Mutating a helical minibinder against a Eubacteriales poly(A) polymerase

The starting design is a 68-residue minibinder that lays two helices against a poly(A) polymerase from Eubacteriales, or possibly just one domain of it.

The target sequence is: MTLENISNIDGLFAVINQCTGNVELISDEGDCINLKSRLAQYMTVAGAFSDGYIRSLRLRVEKDEDKVRIFDFILSGEAEK

The starting binder is: NNLSKSERKEKFRRKAKIIIERLVKKYKEQLDELAKEDEDLTEEIKAQMIRDFRKEAERIARVLVKLV

The predicted pose of the binder on its target:
Amino acid sequence: MTLENISNIDGLFAVINQCTGNVELISDEGDCINLKSRLAQYMTVAGAFSDGYIRSLRLRVEKDEDKVRIFDFILSGEAEK
Amino acid sequence: NNLSKSERKEKFRRKAKIIIERLVKKYKEQLDELAKEDEDLTEEIKAQMIRDFRKEAERIARVLVKLV
């Protein structure tokens, strides 16, 4: 799934931490990072998105119930807060 | 302001290097504290754990640089 234009980065990772399955960040070349890893989350937020905005993010989400969680975060408008 | 793609990647690489060294230092301090109470946490095991931690942090940085 592709997420775009996220300004509520803390909210996004709170939702990811509520997921019970794997959630992976995927590059265009097919490399992956486990986004439930504390190391990966810190480097992603502090290093890559320190400006407080995500233009585009590709996720591979293992469980359908976790996809619903993330969609609800986006569709509710929480991603823009 | 409007940094090129190459300039954004280089800026990230410099920042990531600083972040990784800071994280490794903190991790080592945590391992040193645990070793006071755990005889099985030898210097050889700590060194291996630190090498593995750094390797994973560097792998994550290589993936993230493609996204900046």

The structures and binding outcomes here are all computational predictions, not experimental measurements.

The binder's first helix follows the target's helical surface, with F12 against target G47 and A48, I19 and L23 at target Y42, and I20 on target M43. Binder K15 hydrogen-bonds to target S50. On the second helix, binder F53, E56 and A57 surround target L39, while binder I60 and L64 lie between the target's helical surface and its strand residue I33. Binder V63 and L67 continue over the strands, and binder K66 forms a salt bridge with target D31. Each mutant is compared with the baseline, the best design up to that point.

Scoring F12L against the target places it below the baseline. The binder's phenylalanine covers target G47 and A48, whereas leucine reaches only G47. Binder L64 and V68 also lose A48, so the smaller side chain seems to loosen the packing around it in this background.

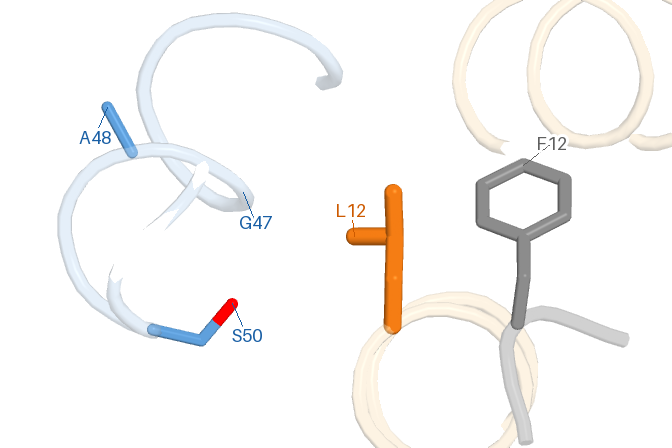
F12L beside target G47, A48 and S50, with the old side chain gray, the new one orange and target residues blue. Here and below, any dashes link polar atoms that lie close in one sampled model; the text follows the consensus of the predictions, so the two can differ.

For the binder carrying I19P, predicted association is strongly disfavored. The isoleucine rests on target Y42 and A46, but the mutant cannot be placed reliably. Proline lacks the amide hydrogen a helix needs and probably distorts the first helix.

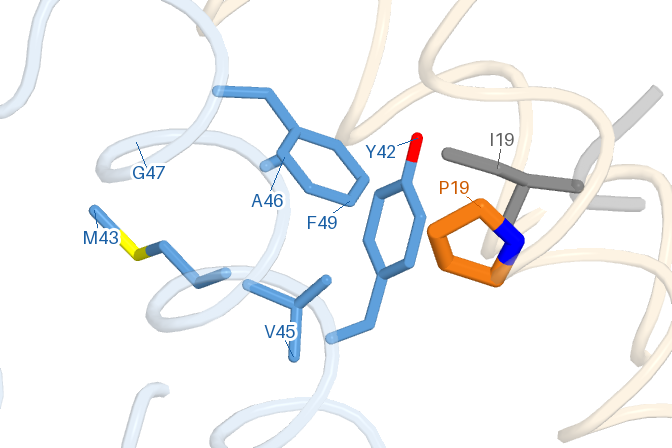
I19P near target Y42, M43 and A46.

Computationally, the binder with K66R, L67K and V68L binds far less favorably than the baseline. The original residues meet target E29 and D31, L25 and S27, and A48, respectively, and the mutant has no dependable position. A charge against the greasy target L25 is a plausible cause, though the mutations are not separated.

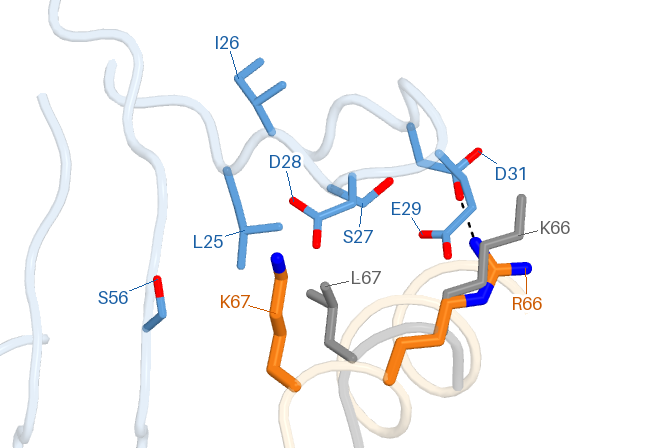
L67K and K66R near target L25, S27, E29 and D31.

Introducing I19L, Q30E and V63I tightens the predicted grip. Binder L19 touches target M43 and A46 instead of Y42 and A46, I63 keeps the valine's contacts with target D31 and I33, and E30 has no steady partner. Better hydrophobic fit may outweigh the loss of binder K66's salt bridge to target D31. All three mutations enter the baseline.

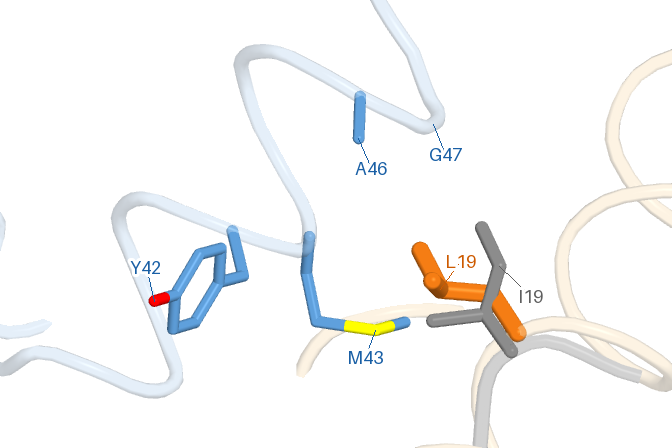
I19L among target Y42, M43, A46 and G47.

The mutant with K26M, I60W and V68F scores far below this baseline and gives no trustworthy complex. Binder K26 only grazes target Y42 and V68 touches target A48, but I60 is nested among target I33, L39, A40 and M43. I suspect tryptophan is too large for that space.

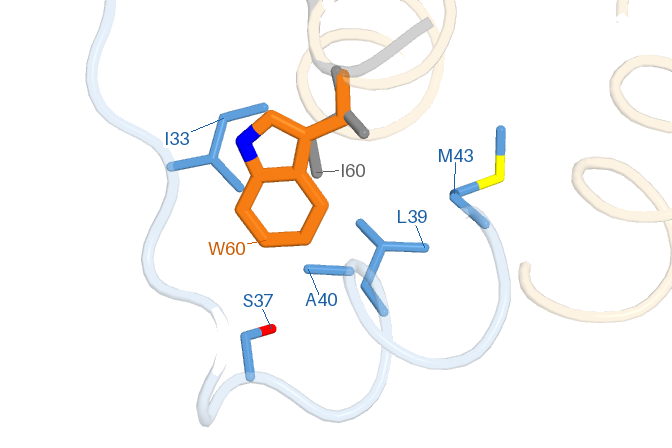
I60W among target I33, L39, A40 and M43.

With I63Y, L67V and V68Q, modelled association is disfavored. The tyrosine adds target C32 to its position's contacts and the valine adds target S27, while the glutamine nearly lets go of target A48. Losing that nonpolar contact may matter, but with other contacts gained, the structure offers no clear explanation.

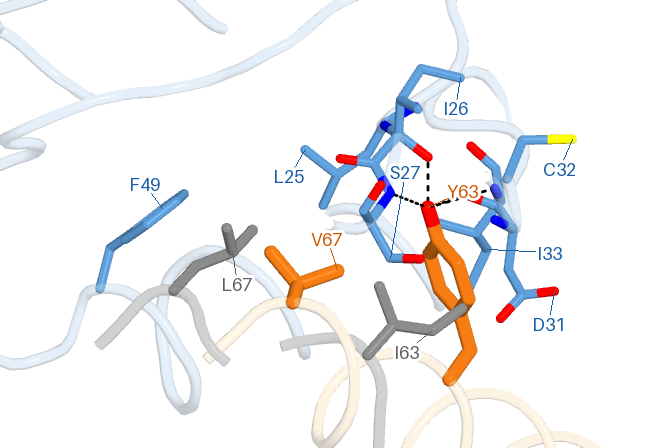
I63Y and L67V over target L25, S27, D31, C32 and I33.

The combination R8V, R59E and I60V is computed to bind much less favorably, and its placement is uncertain. It removes a like-charge encounter between binder R8 and target R55, but also the arginine at 59 that hydrogen-bonds to the target's C32 backbone. Glutamate cannot donate that bond and would sit near the acidic target D31, while valine may underfill the space at 60.

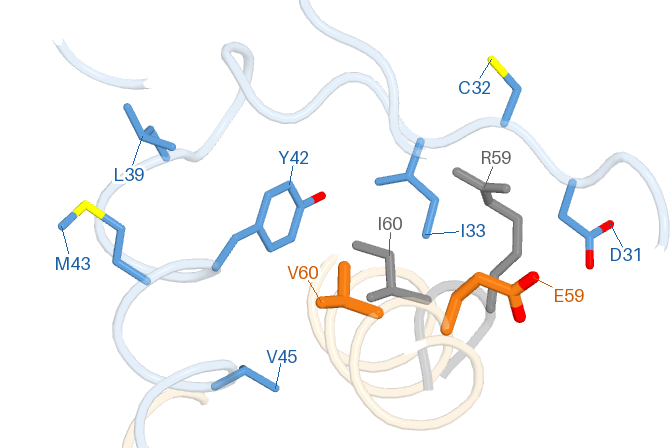
I60V and R59E near target D31, C32, I33, L39 and M43.

Together, L23I, I63K and V68I loosen the predicted hold. Binder I23 still meets target Y42, but I68 hardly reaches target A48. Binder K63 stays on target I33 and hydrogen-bonds to the target's C32 backbone as binder R59 loses its own bond there. Binder I60 also leaves target I33, and a salt bridge between binder K11 and target D51 disappears. The new bond appears to be a poor trade.

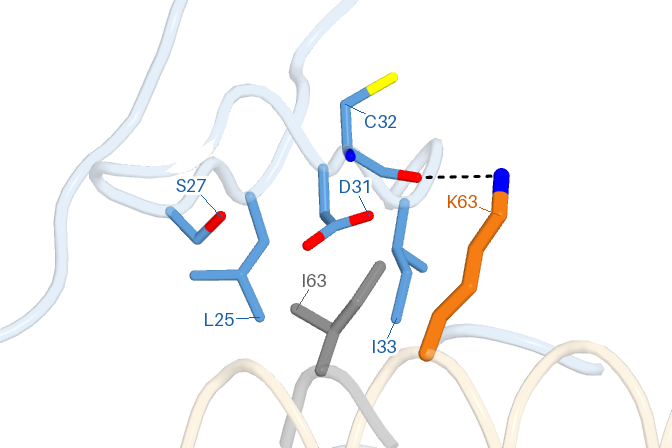
I63K beside target D31, C32 and I33.

The calculation puts K11L, E37T and L67I about level with the baseline. Binder position 11 gives up its salt bridge to target D51, while binder K66 regains one to target D31, which may compensate. Isoleucine at 67 touches target L25 as leucine does, and position 37 stays off the interface. The baseline is unchanged.

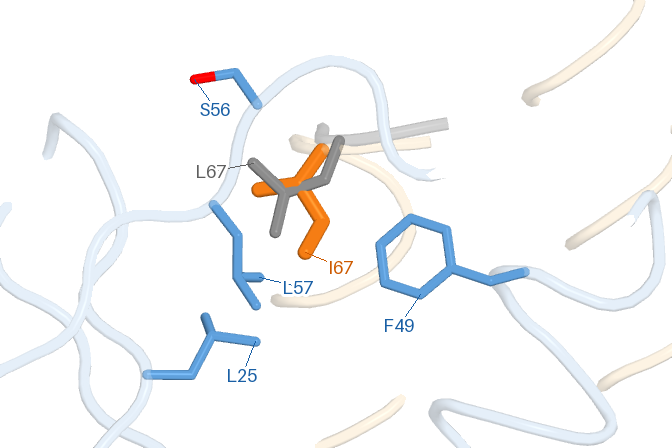
L67I near target L25 and F49.

For F53Y with E56W, predicted association is heavily disfavored. Both binder positions touch target L39 before and after, so the contacts do not account for the drop. Extra bulk around that leucine is one possibility.

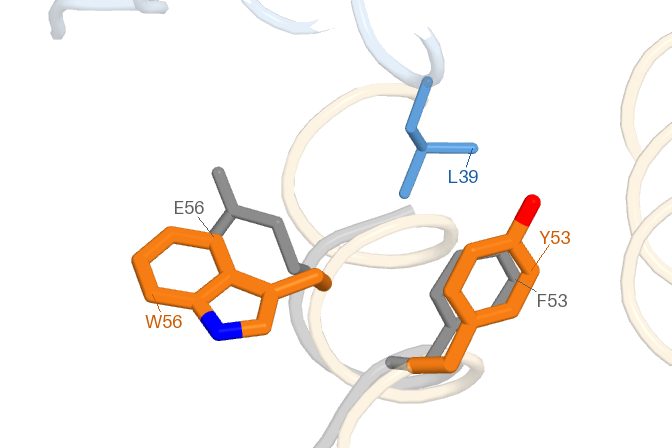
E56W and F53Y around target L39.

In the calculation, K11H with A16P binds far less favorably and has no reliable arrangement on the target. Histidine is a poor substitute for lysine in the salt bridge to target D51, but an earlier mutant tolerates losing that bridge. The likelier culprit is proline within the first helix, where the binder's alanine just brushes target M43.

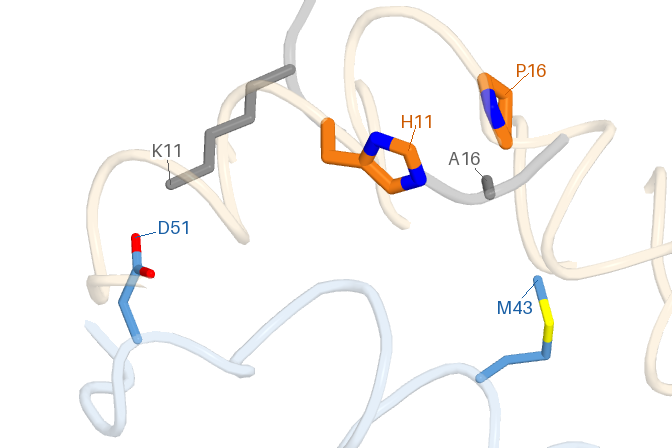
K11H and A16P, laid onto the earlier design's pose, with target M43 and D51.

Making A16K, L19F and V68I greatly weakens the predicted grip, and the model cannot settle on a binding mode. Binder A16 and L19 both face target M43, so a long lysine and an aromatic ring may crowd that surface. The change at 68, next to target A48, could also contribute.

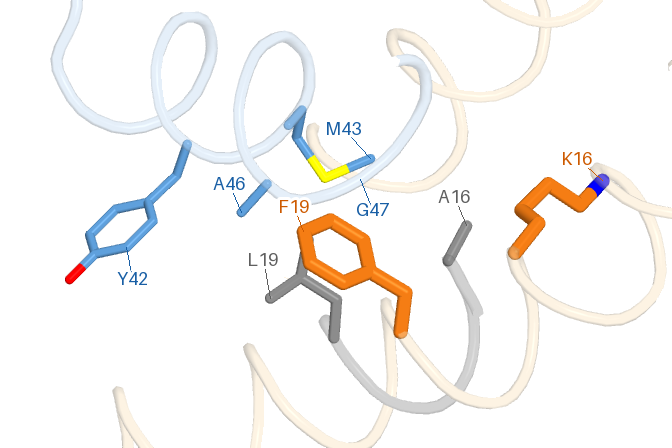
L19F and A16K near target Y42, M43 and A46.

Scoring places L23A above the baseline. Alanine still contacts target Y42, and binder L19 gives up target M43 while gaining a backbone hydrogen bond with Y42. The short side chain perhaps lets the first helix settle more comfortably against the tyrosine. This isolated mutation is carried forward.

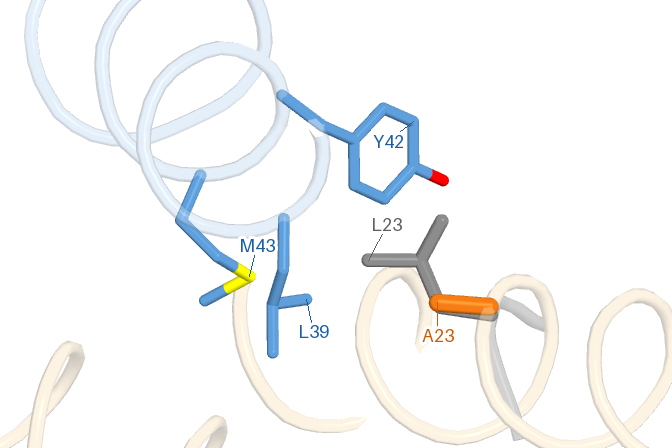
L23A beside target L39, Y42 and M43.

Modelled association of L19F with R59M is strongly disfavored, with no credible placement. Methionine cannot make the arginine's hydrogen bond to the target's C32 backbone, and phenylalanine may be too bulky where leucine fits against target Y42 and A46. Either could be responsible.

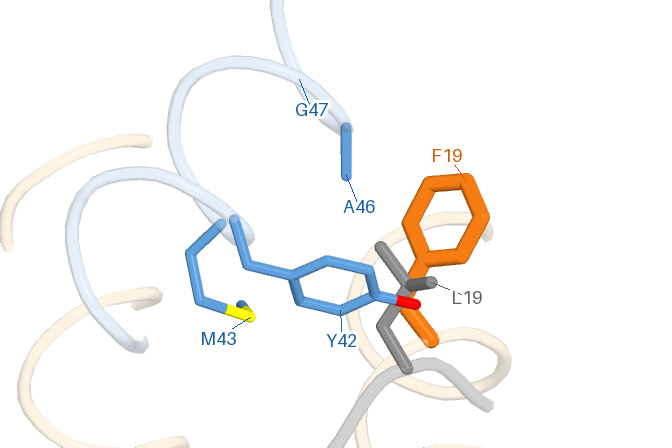
L19F near target Y42, M43 and A46.

Computationally, N1S with F53H binds more favorably than the baseline. Binder S1 makes a glancing contact with target R55, where asparagine has no steady one, and histidine keeps the phenylalanine's contact with target L39. A smaller, more polar ring may suit this spot, though the contacts say little about why. Both mutations are kept.

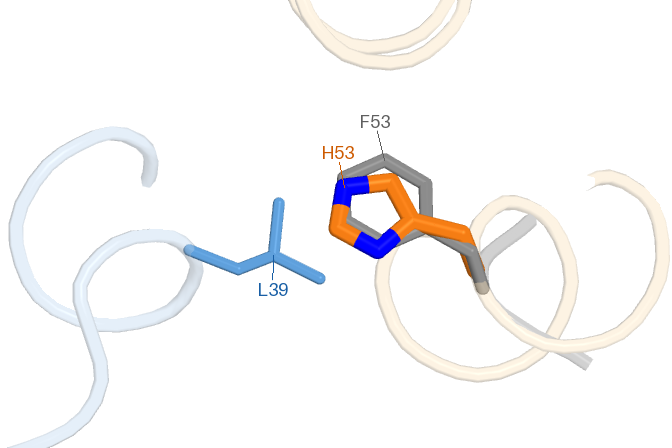
F53H against target L39.

Adding F12L, A16S and L67I strengthens the predicted hold. Binder I67 extends from target L25 to S27 and F49, L12 now retains both target G47 and A48, and S16 loses the alanine's faint contact with target M43. Binder K15 trades its contact with target G47 for a hydrogen bond to the target's A46 backbone, L19 recovers target M43, and K66 again pairs with target D31. F12L is unfavorable alone in the starting design and L67I appears earlier in a neutral mutant, so their value probably depends on context. All three join the baseline.

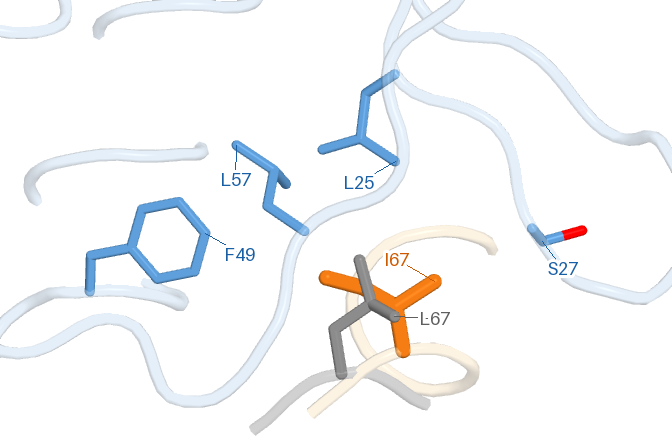
L67I among target L25, S27, F49 and L57.

The pair I60T and I67Y scores far below the baseline and cannot be positioned with confidence. Threonine brings a hydroxyl into the hydrophobic space among target I33, L39, A40 and M43, and tyrosine may overfill the site at target L25 and F49.

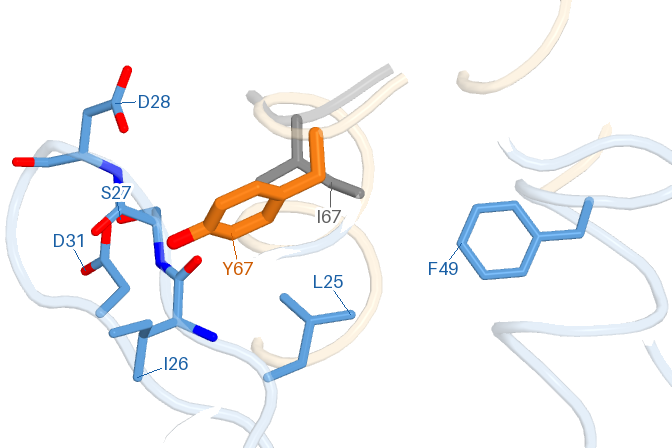
I67Y, laid onto the earlier design's pose, near target L25, S27 and F49.

For A57F with K66Y, computed association is sharply disfavored, and the complex is poorly defined. Binder A57 lies against target L39, probably with little room for a ring. Tyrosine also cannot replace the salt bridges that binder K66 now makes with target E29 and D31.

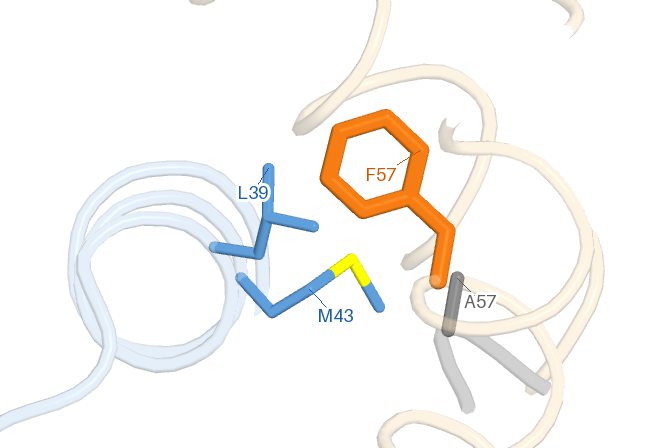
A57F beside target L39 and M43.

The predicted binding of L12V, A23I and I67T is far less favorable than the baseline's. Binder V12 loses target G47, and T67 only skims target L25, S56 and L57. Binder I23 spreads from target Y42 onto L39 and M43, yet the binder loses K15's bond to target A46, L19's contact with target M43 and a salt bridge between E30 and target R38. The larger residue at 23 may displace the first helix, though all three changes could contribute.

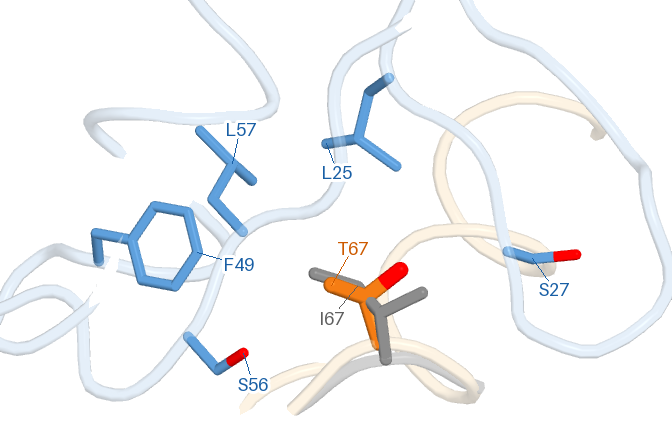
I67T near target L25, S27, F49, S56 and L57.

The best design carries N1S, F12L, A16S, I19L, L23A, Q30E, F53H, V63I and L67I. It is predicted to bind far better than the start, with a confidently modelled interface.

Its sequence is: SNLSKSERKEKLRRKSKILIERAVKKYKEELDELAKEDEDLTEEIKAQMIRDHRKEAERIARILVKIV

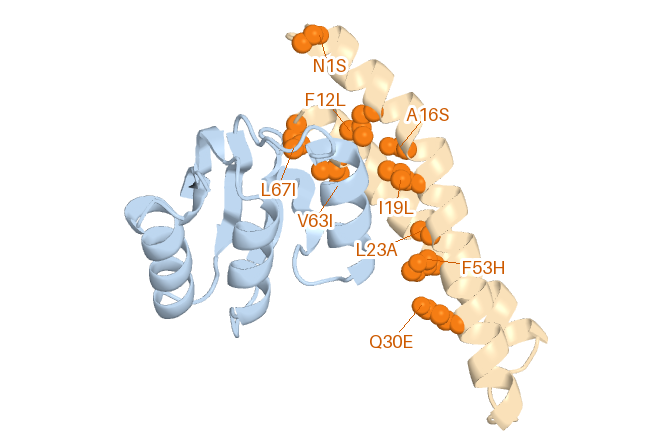
The whole final complex, with the target pale blue, the binder pale orange and side chains that differ from the start as orange spheres.

The predictions favor a binder that covers this target's hydrophobic surface with medium-sized aliphatic side chains. Binder I60 and L64 form the center, over target I33 and M43, with I63 and I67 on the strands and V68 at target A48. On the first helix, L12 covers target G47 and A48, while L19 and I20 meet the surface around target M43. Small residues suit binder positions 16, 23 and 57, and histidine serves at 53 beside target L39. The clearest single gain comes from alanine at 23.

Around this center, the models favor hydrogen-bond donors at binder 15 and 59 for the target's A46 and C32 backbones, lysine at 66 for target E29 and D31, and glutamate at 30 for target R38. The salt bridge from binder K11 to target D51 looks more dispensable. The predictions argue against proline within the first helix, large aromatics at binder 19, 56, 57, 60 or 67, and polar or charged residues at 60, 63 or 67. Most of those warnings come from combined mutations, so they are firmer as a pattern than at any one position.